The target is a DUF2507 domain-containing protein from Bacillaceae.

Target sequence: MVSENNDAPSYASYILRHELLPLLLGEDEEMILYWAGKALARKHKDITEETLASWFQEAGWGTLELQQEKRKEKTYLLHPPAVDPARPFSLEAGFLAQTAEHDKEMLAEATYVIKKKKPVTVEIKVQWDRKDIVTRNEDEQA

Starting minibinder sequence: SERERLRARLREALATLRGVEVPGISPAAFEIFIEPAEGLRMSRLELRQAIAYMERFKRKLEENGMPPEYVRAAEEIISVLREALAQ

A model of the two together, with the target as the first chain:
């Protein structure tokens, strides 16, 4: 029995993430997963910074740790259970962006970079933008 | 208001494309991706992503010879998103 949270993914998880989603979503997989992650987080509004890492484990997304928080951004490291091969991590990024939107009450966005591949380590940067391109409406500025 | 006019234009164009079957485009993916657009509650990064997606959507419509009204709806969505990004 592997004692770490980053065990190899189940075959079902591998089929879903590496084969099914690419087949269903095609060229737009990266972008669609980002928006799907935000939508999923809206269904799980009770998740907070304190419970986020536990939720990632329960969801099978891997070990999440907050590396740094600055005034306008957070940086997370994600150690996913799927160590080989790499896959899109925009689902996780979108989820984290939306969680930050709930916490900060500002629009937030996230990007990621795969830092290492053996084992896979993903850096996810979440930034919240005080400027709300659309919600900075005329009512607030009248 | 300007914002309300942008949202109304966007809502109409999205409605025209809703449920349209386009080879190579998942209807469910379209709904998830474009759903937030209806409220224009998107960051600058997200607006750029939406524009890029809709440009590809429009090209798929053209490649498949879809009715011109669908292409015009995609163009309108792109136009609204670009206007929002410019603000």
């Amino acid at each position: 029995m592997v004692s770490e949270n980053n065990d190899a993914p189940s075959y079902a998880s591998y089929i879903l993430r590496h084969e099914l989603l690419p087949l269903l979503l095609g060229e737009d997989e990266e972008m669609i997963l980002y928006w799907a992650g935000k939508a999923l987080a809206r269904k799980h509004k009770d998740i907070t910074e304190e419970t986020l890492a536990s939720w990632f484990q329960e969801a099978g997304w891997g070990t999440l740790e907050l590396q740094q928080e600055k005034r306008k951004e957070k940086t997370y490291l994600l150690h996913p259970p799927a160590v080989d091969p790499a896959r899109p991590f925009s689902l996780e990024a979108g989820f984290l962006a939306q969680t930050a939107e709930h916490d900060k009450e500002m629009l937030a966005e996230a990007t990621y970079v795969i830092k290492k591949k053996k084992p896979v380590t993903v850096e996810i940067k979440v930034q919240w933008d005080r400027k709300d391109i659309v919600t900075r409406n005329e009512d607030e500025q009248a | 208001s300007e914002r309300e006019r942008l949202r109304a234009r966007l809502r109409e164009a999205l409605a025209t494309l809703r449920g349209v079957e386009v080879p190579g485009i998942s209807p469910a993916a379209f709904e998830i991706f474009i759903e937030p657009a209806e409220g224009l509650r998107m960051s600058r990064l997200e607006l750029r992503q939406a524009i890029a997606y809709m440009e590809r959507f429009k090209r798929k419509l053209e490649e498949n010879g879809m009715p011109p009204e669908y292409v015009r709806a995609a163009e309108e969505i792109i136009s609204v998103l670009r206007e929002a990004l410019a603000q």

All structures and binding effects here come from computation rather than measurement.

The first mutant makes the change L40→A in the starting design, our reference until a mutant surpasses it. Binder L40 lies in a loop without lasting target contacts. The change seems unfavorable to predicted binding. Alanine finds no partner either, so the contacts do not explain the loss.

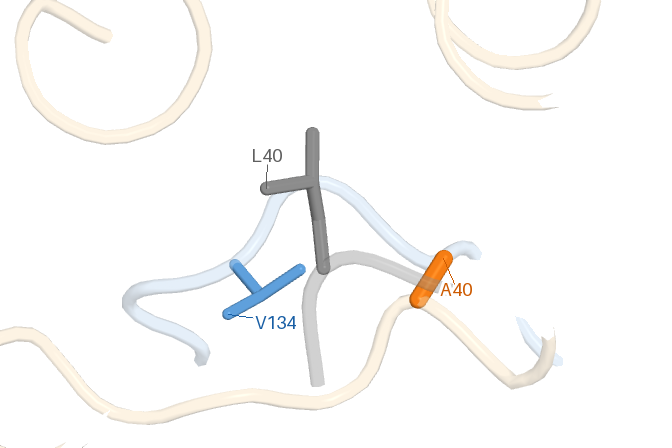
L40→A near target V134, with the old side chain gray, the new one orange and target residues blue. Dashes in these pictures mark polar contacts in a single prediction; the text goes by what most predictions agree on, which may be fewer bonds.

L40→V puts a β-branched side chain at the same loop position. The model indicates impaired binding. Valine reaches target R42, and binder S26, A50 and Y53 gain contacts, so extra contacts alone need not improve a design.

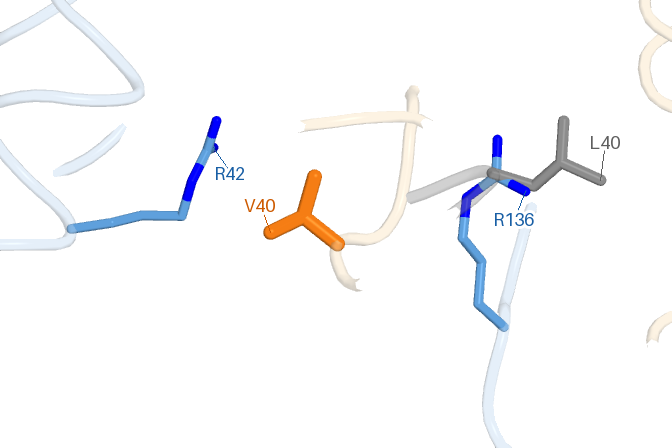
L40→V near target R42 and R136, with the old binder laid onto the new pose.

M42→V shortens a binder loop residue that rests against target W35. This probably leaves the binder binding less tightly, according to the prediction. Valine still touches W35, but the longer, flexible methionine may fit the indole ring better.

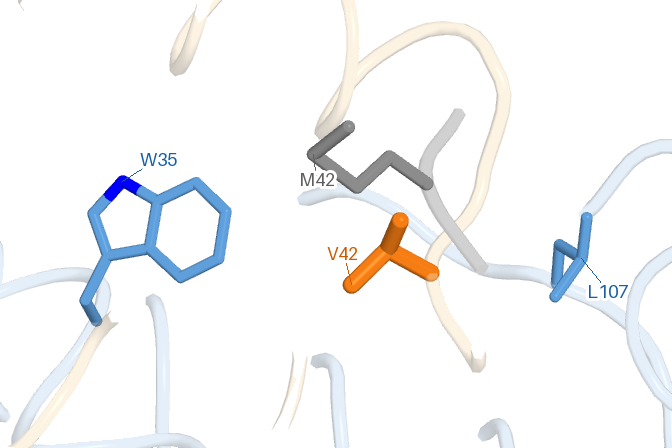
M42→V beside target W35 and L107.

The next mutant combines F33→Y, Q49→M and A84→L. Binder F33, in helix 2, contacts target M31, I32 and W35; Q49, in helix 3, contacts target M31; A84 has no partner. In our computational screen, the set is predicted to weaken binding. Y33 retains only target W35, while M49 adds target Y34. A hydroxyl may suit this hydrophobic patch poorly, though its effect is not isolated.

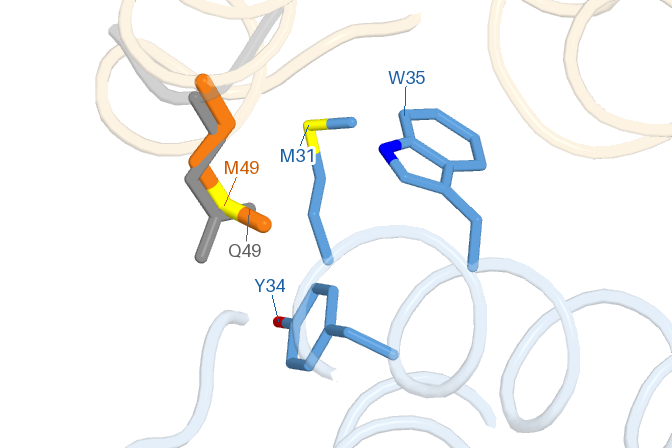
Q49→M beside target M31, Y34 and W35.

Among E2→K, A29→L and L40→I, only the change at A29 alters a contacting residue, one that meets target I32 from helix 2. With these changes included, the binder is expected to underperform the reference. L29 still meets target I32 and the other two stay unengaged, leaving the cause unclear.

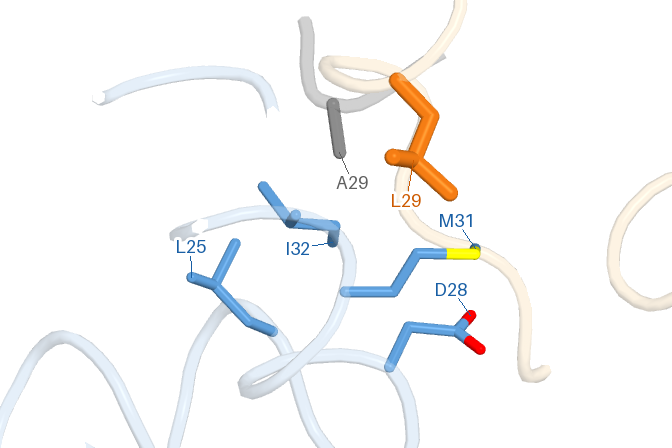
A29→L among target L25, D28, M31 and I32.

S1→N is evaluated next, at the binder's non-contacting N-terminus, and the result is modelled as about as tight a binder as the reference. Asparagine likewise has no stable partner. Binder R56 gains a salt bridge to target E27 without evident benefit.

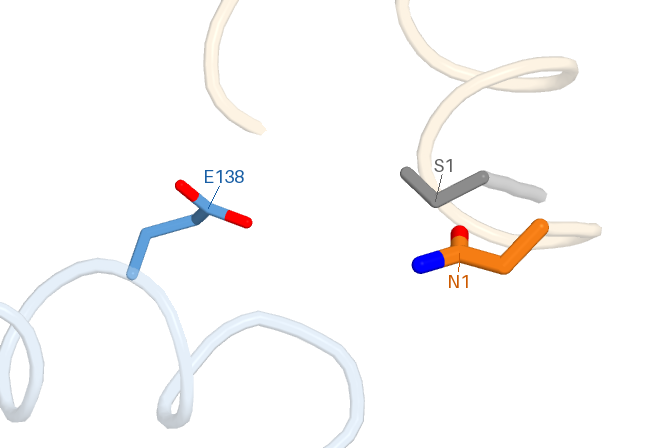
S1→N near target E138.

E4→D, F33→D and M42→S alter non-contacting E4 and two binder residues lying against target W35, with F33 also touching target M31 and I32. Together they seem strongly unfavorable to predicted binding. No reliable pose emerges, plausibly because charged and polar groups replace the cover over a hydrophobic surface.

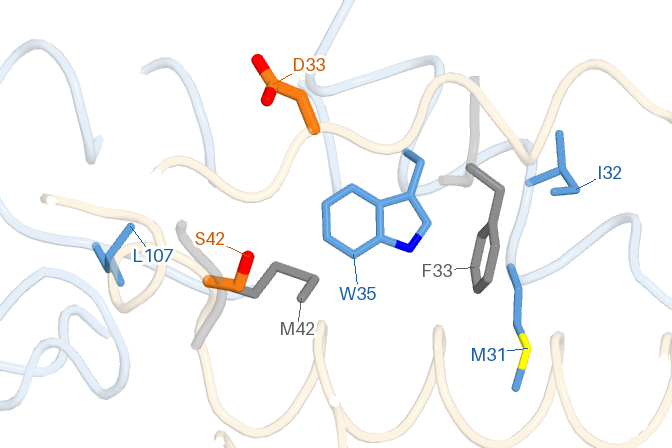
F33→D and M42→S laid onto the earlier design's pose, near target M31, I32, W35 and L107.

R56→D reverses the charge of a helix 3 residue that forms a salt bridge with target D28 and touches target M31. The model reports impaired binding and cannot place the binder with confidence. Aspartate would lose the bridge and likely be repelled by target E27 and D28.

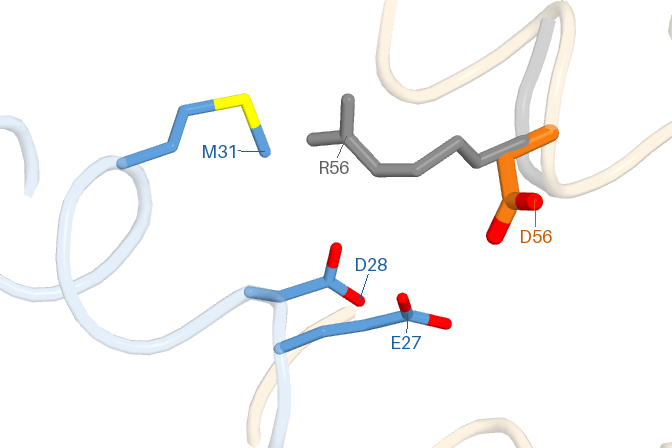
R56→D near target E27, D28 and M31.

E2→L, A29→L and Q49→R alter unengaged E2 and the binder residues touching target I32 and M31, respectively. Predicted binding probably stays about as tight. The pose shifts, with L29 still on target I32, L2 grazing target E140, and R49 only brushing target M31, Y34, A110 and T111. These marginal contacts may add little, and the changes are not kept.

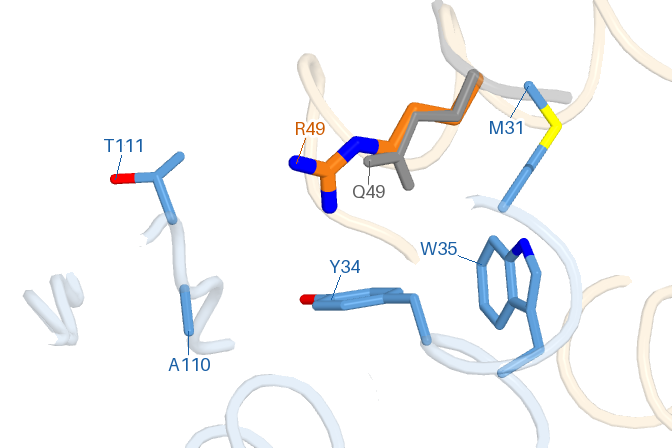
Q49→R among target M31, Y34, W35, A110 and T111.

Another mutant carries I32→Q, L47→F and Y53→L. Binder I32 lies against target W35 and A36, binder Y53 against target D28 and I32, and L47 has no stable partner. Our screen predicts much weaker binding. The pose becomes uncertain; a polar amide on the hydrophobic patch and loss of the tyrosine ring could each contribute.

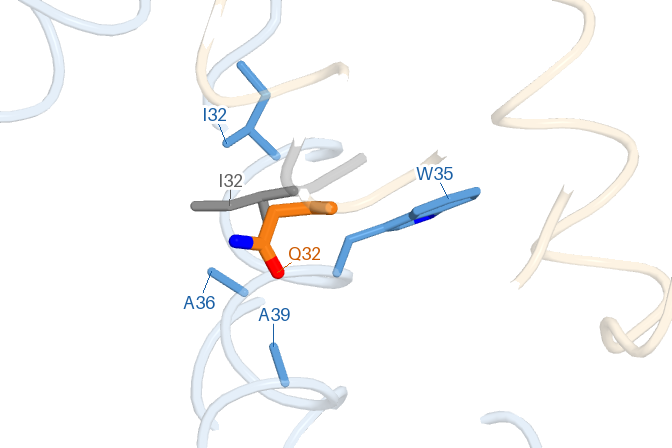
Binder I32→Q near target I32, W35, A36 and A39.

L40→G, R41→Q and Y53→A replace unengaged L40, its loop neighbor that grazes target L107 and T135, and the tyrosine on target D28 and I32. With this set included, the binder is expected to fall far short of the reference. No dependable pose is found. Both mutants lacking Y53 fare badly, suggesting that its ring matters, although glycine may also loosen the loop.

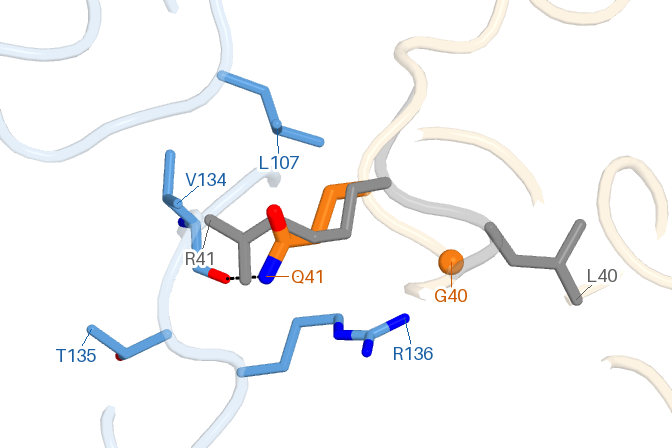
R41→Q and L40→G near target L107, V134, T135 and R136.

R56→L is evaluated alone, replacing the partner of target D28 and M31 with a neutral, hydrophobic residue. The result is modelled as a far looser binder than the reference, with no trustworthy pose. Since both leucine and aspartate lose ground, the missing arginine salt bridge is a likelier common cause than repulsion.

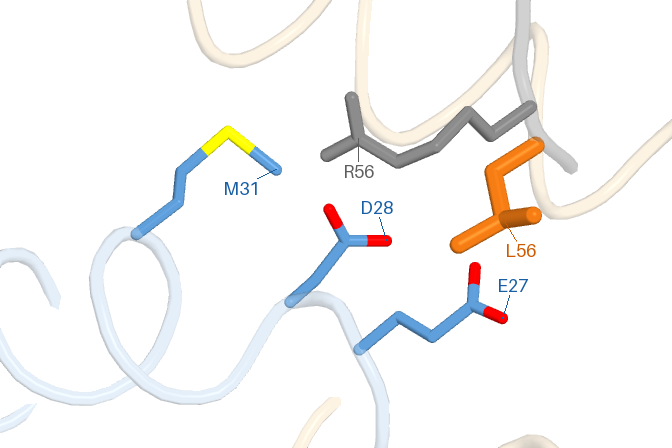
R56→L near target E27, D28 and M31.

R3→K, A29→L and G39→F alter two non-contacting binder residues and the alanine on target I32. Placed in the reference, they seem unfavorable to computed binding. The pose shifts: L29 moves to target L25, binder I32 leaves target W35 and A36, and binder P36 also leaves W35. New salt bridges to target R42 and E27 apparently cannot make up for this lost packing.

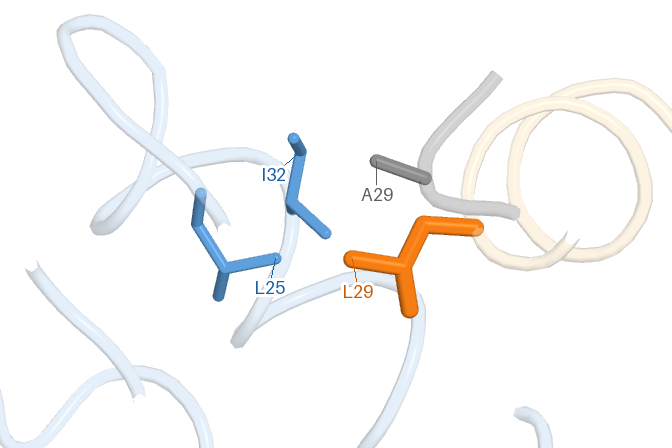
A29→L beside target L25 and I32.

L40→F, R41→Y and R44→K span the binder's loop and the start of helix 3. L40 is unengaged, R41 skims target L107 and T135, and R44 lies near the similarly charged target K131. The model's output is impaired binding. F40 finds no partner, Y41 only skims target L107 and I133, and K44 just reaches target E109. These contacts offer no clear explanation.

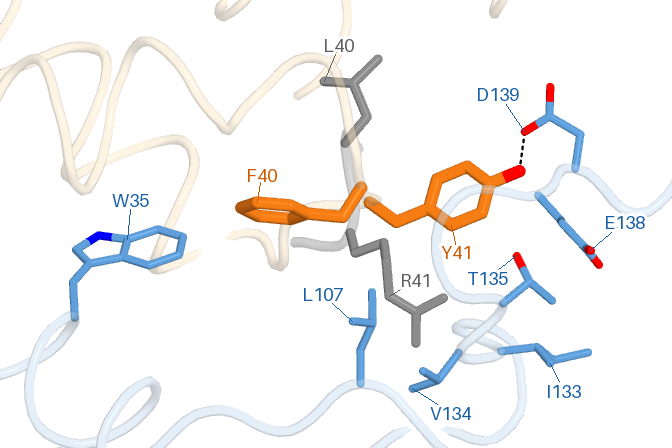
R41→Y and L40→F near target residues including W35, L107, I133 and T135.

S43→T adds a methyl group to a binder loop residue that touches and hydrogen-bonds to target E109. By prediction, this probably leaves the binder binding more tightly. Threonine keeps the hydrogen bond and also contacts target L107 and A108, which may explain the gain. As the pose shifts, binder E35 and R56 form salt bridges to target R42 and E27, respectively, while binder F33 leaves target W35. This mutant becomes the reference.

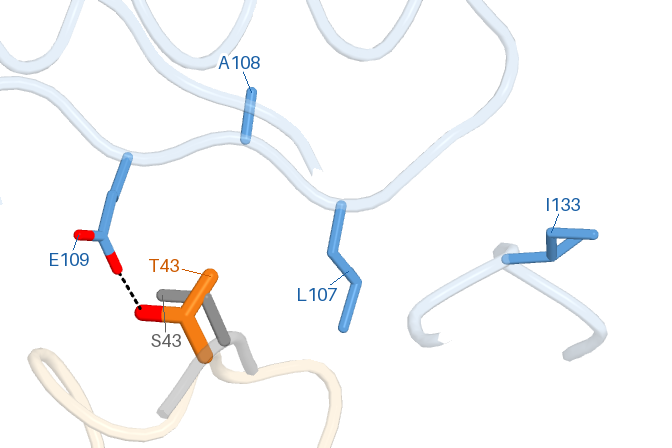
S43→T beside target L107, A108, E109 and I133.

R3→E, P36→M and G39→D are added to this reference. Only P36, in helix 2, has a steady partner, target W35. In our screen, the set is predicted to strengthen binding. In a shifted pose, M36 extends across target W35, K38, A39 and R42, and binder S26 hydrogen-bonds to the backbone of target L24, while binder E35 loses its salt bridge. Methionine's reach and the removal of a helical proline are plausible reasons, but no mutant isolates them. All three changes are carried forward.

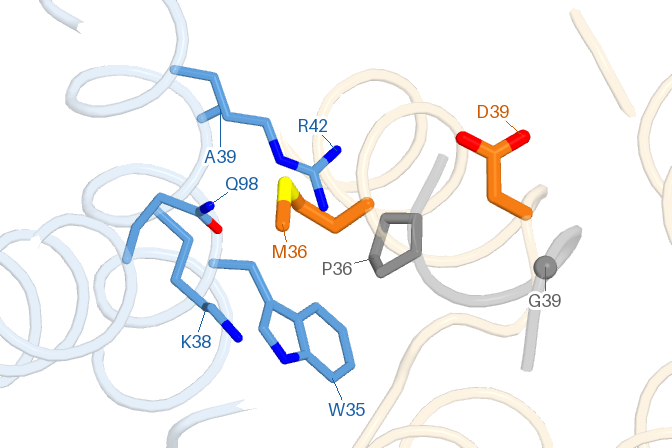
P36→M and G39→D near target W35, K38, A39, R42 and Q98.

L10→V and T16→K in helix 1 accompany I34→M in helix 2, all at binder positions without lasting target contacts. With them included, the binder is expected to outbind the reference. The new residues make no such contacts either, so any benefit is presumably indirect, perhaps through helix packing. All three are kept.

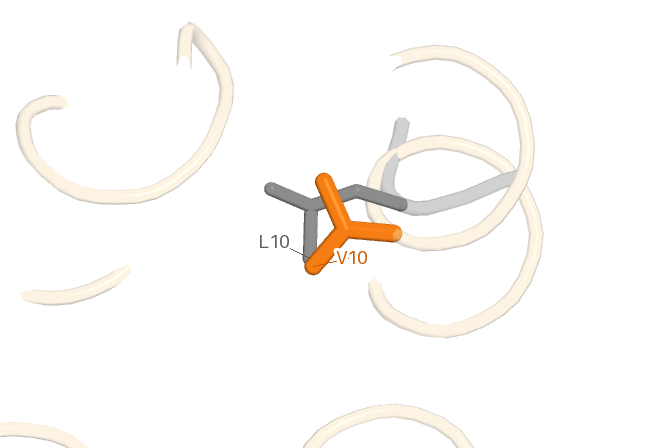
L10→V, with no target residue close enough to be drawn.

The best design overall carries R3→E, L10→V, T16→K, I34→M, P36→M, G39→D and S43→T. It is predicted to bind far better than the starting design, with a confidently modelled interface.

Final sequence: SEEERLRARVREALAKLRGVEVPGISPAAFEIFMEMAEDLRMTRLELRQAIAYMERFKRKLEENGMPPEYVRAAEEIISVLREALAQ

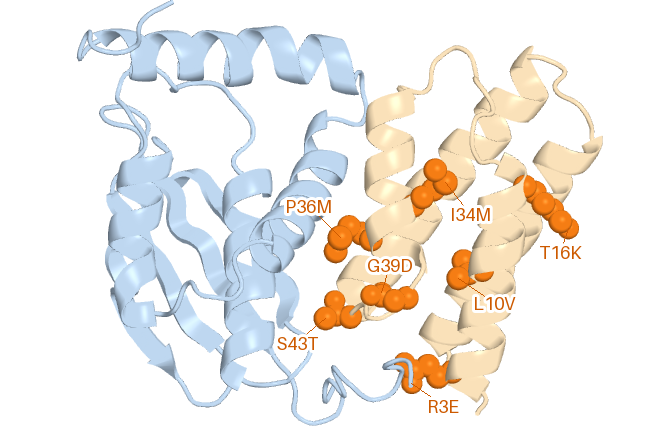
The final complex, with the target pale blue, the binder pale orange and side chains that differ from the start as orange spheres.

The predictions favor hydrophobic cover over the target's helical surface around M31, I32 and W35. Binder A29, I32, M36, M42 and Y53 supply it, with methionine preferred over valine at 42 and, less certainly, a long side chain at 36 and an aromatic ring at 53.

Around this patch, they favor matched polar partners: arginine at binder 56 for target E27 and D28, and threonine at 43 for the hydrogen bond to target E109 and packing beside it. The final model also pairs binder E46 with target Y34 and K38, D39 with target R42, and S26 with the backbone of target L24, though none of these is tested alone.

The predictions disfavor replacing binder R56 or shortening L40, even though L40 has no steady target contact. Combinations that put polar residues at binder 32, 33 or 42, remove Y53, or pull helix 2 away from target W35 also fare worse.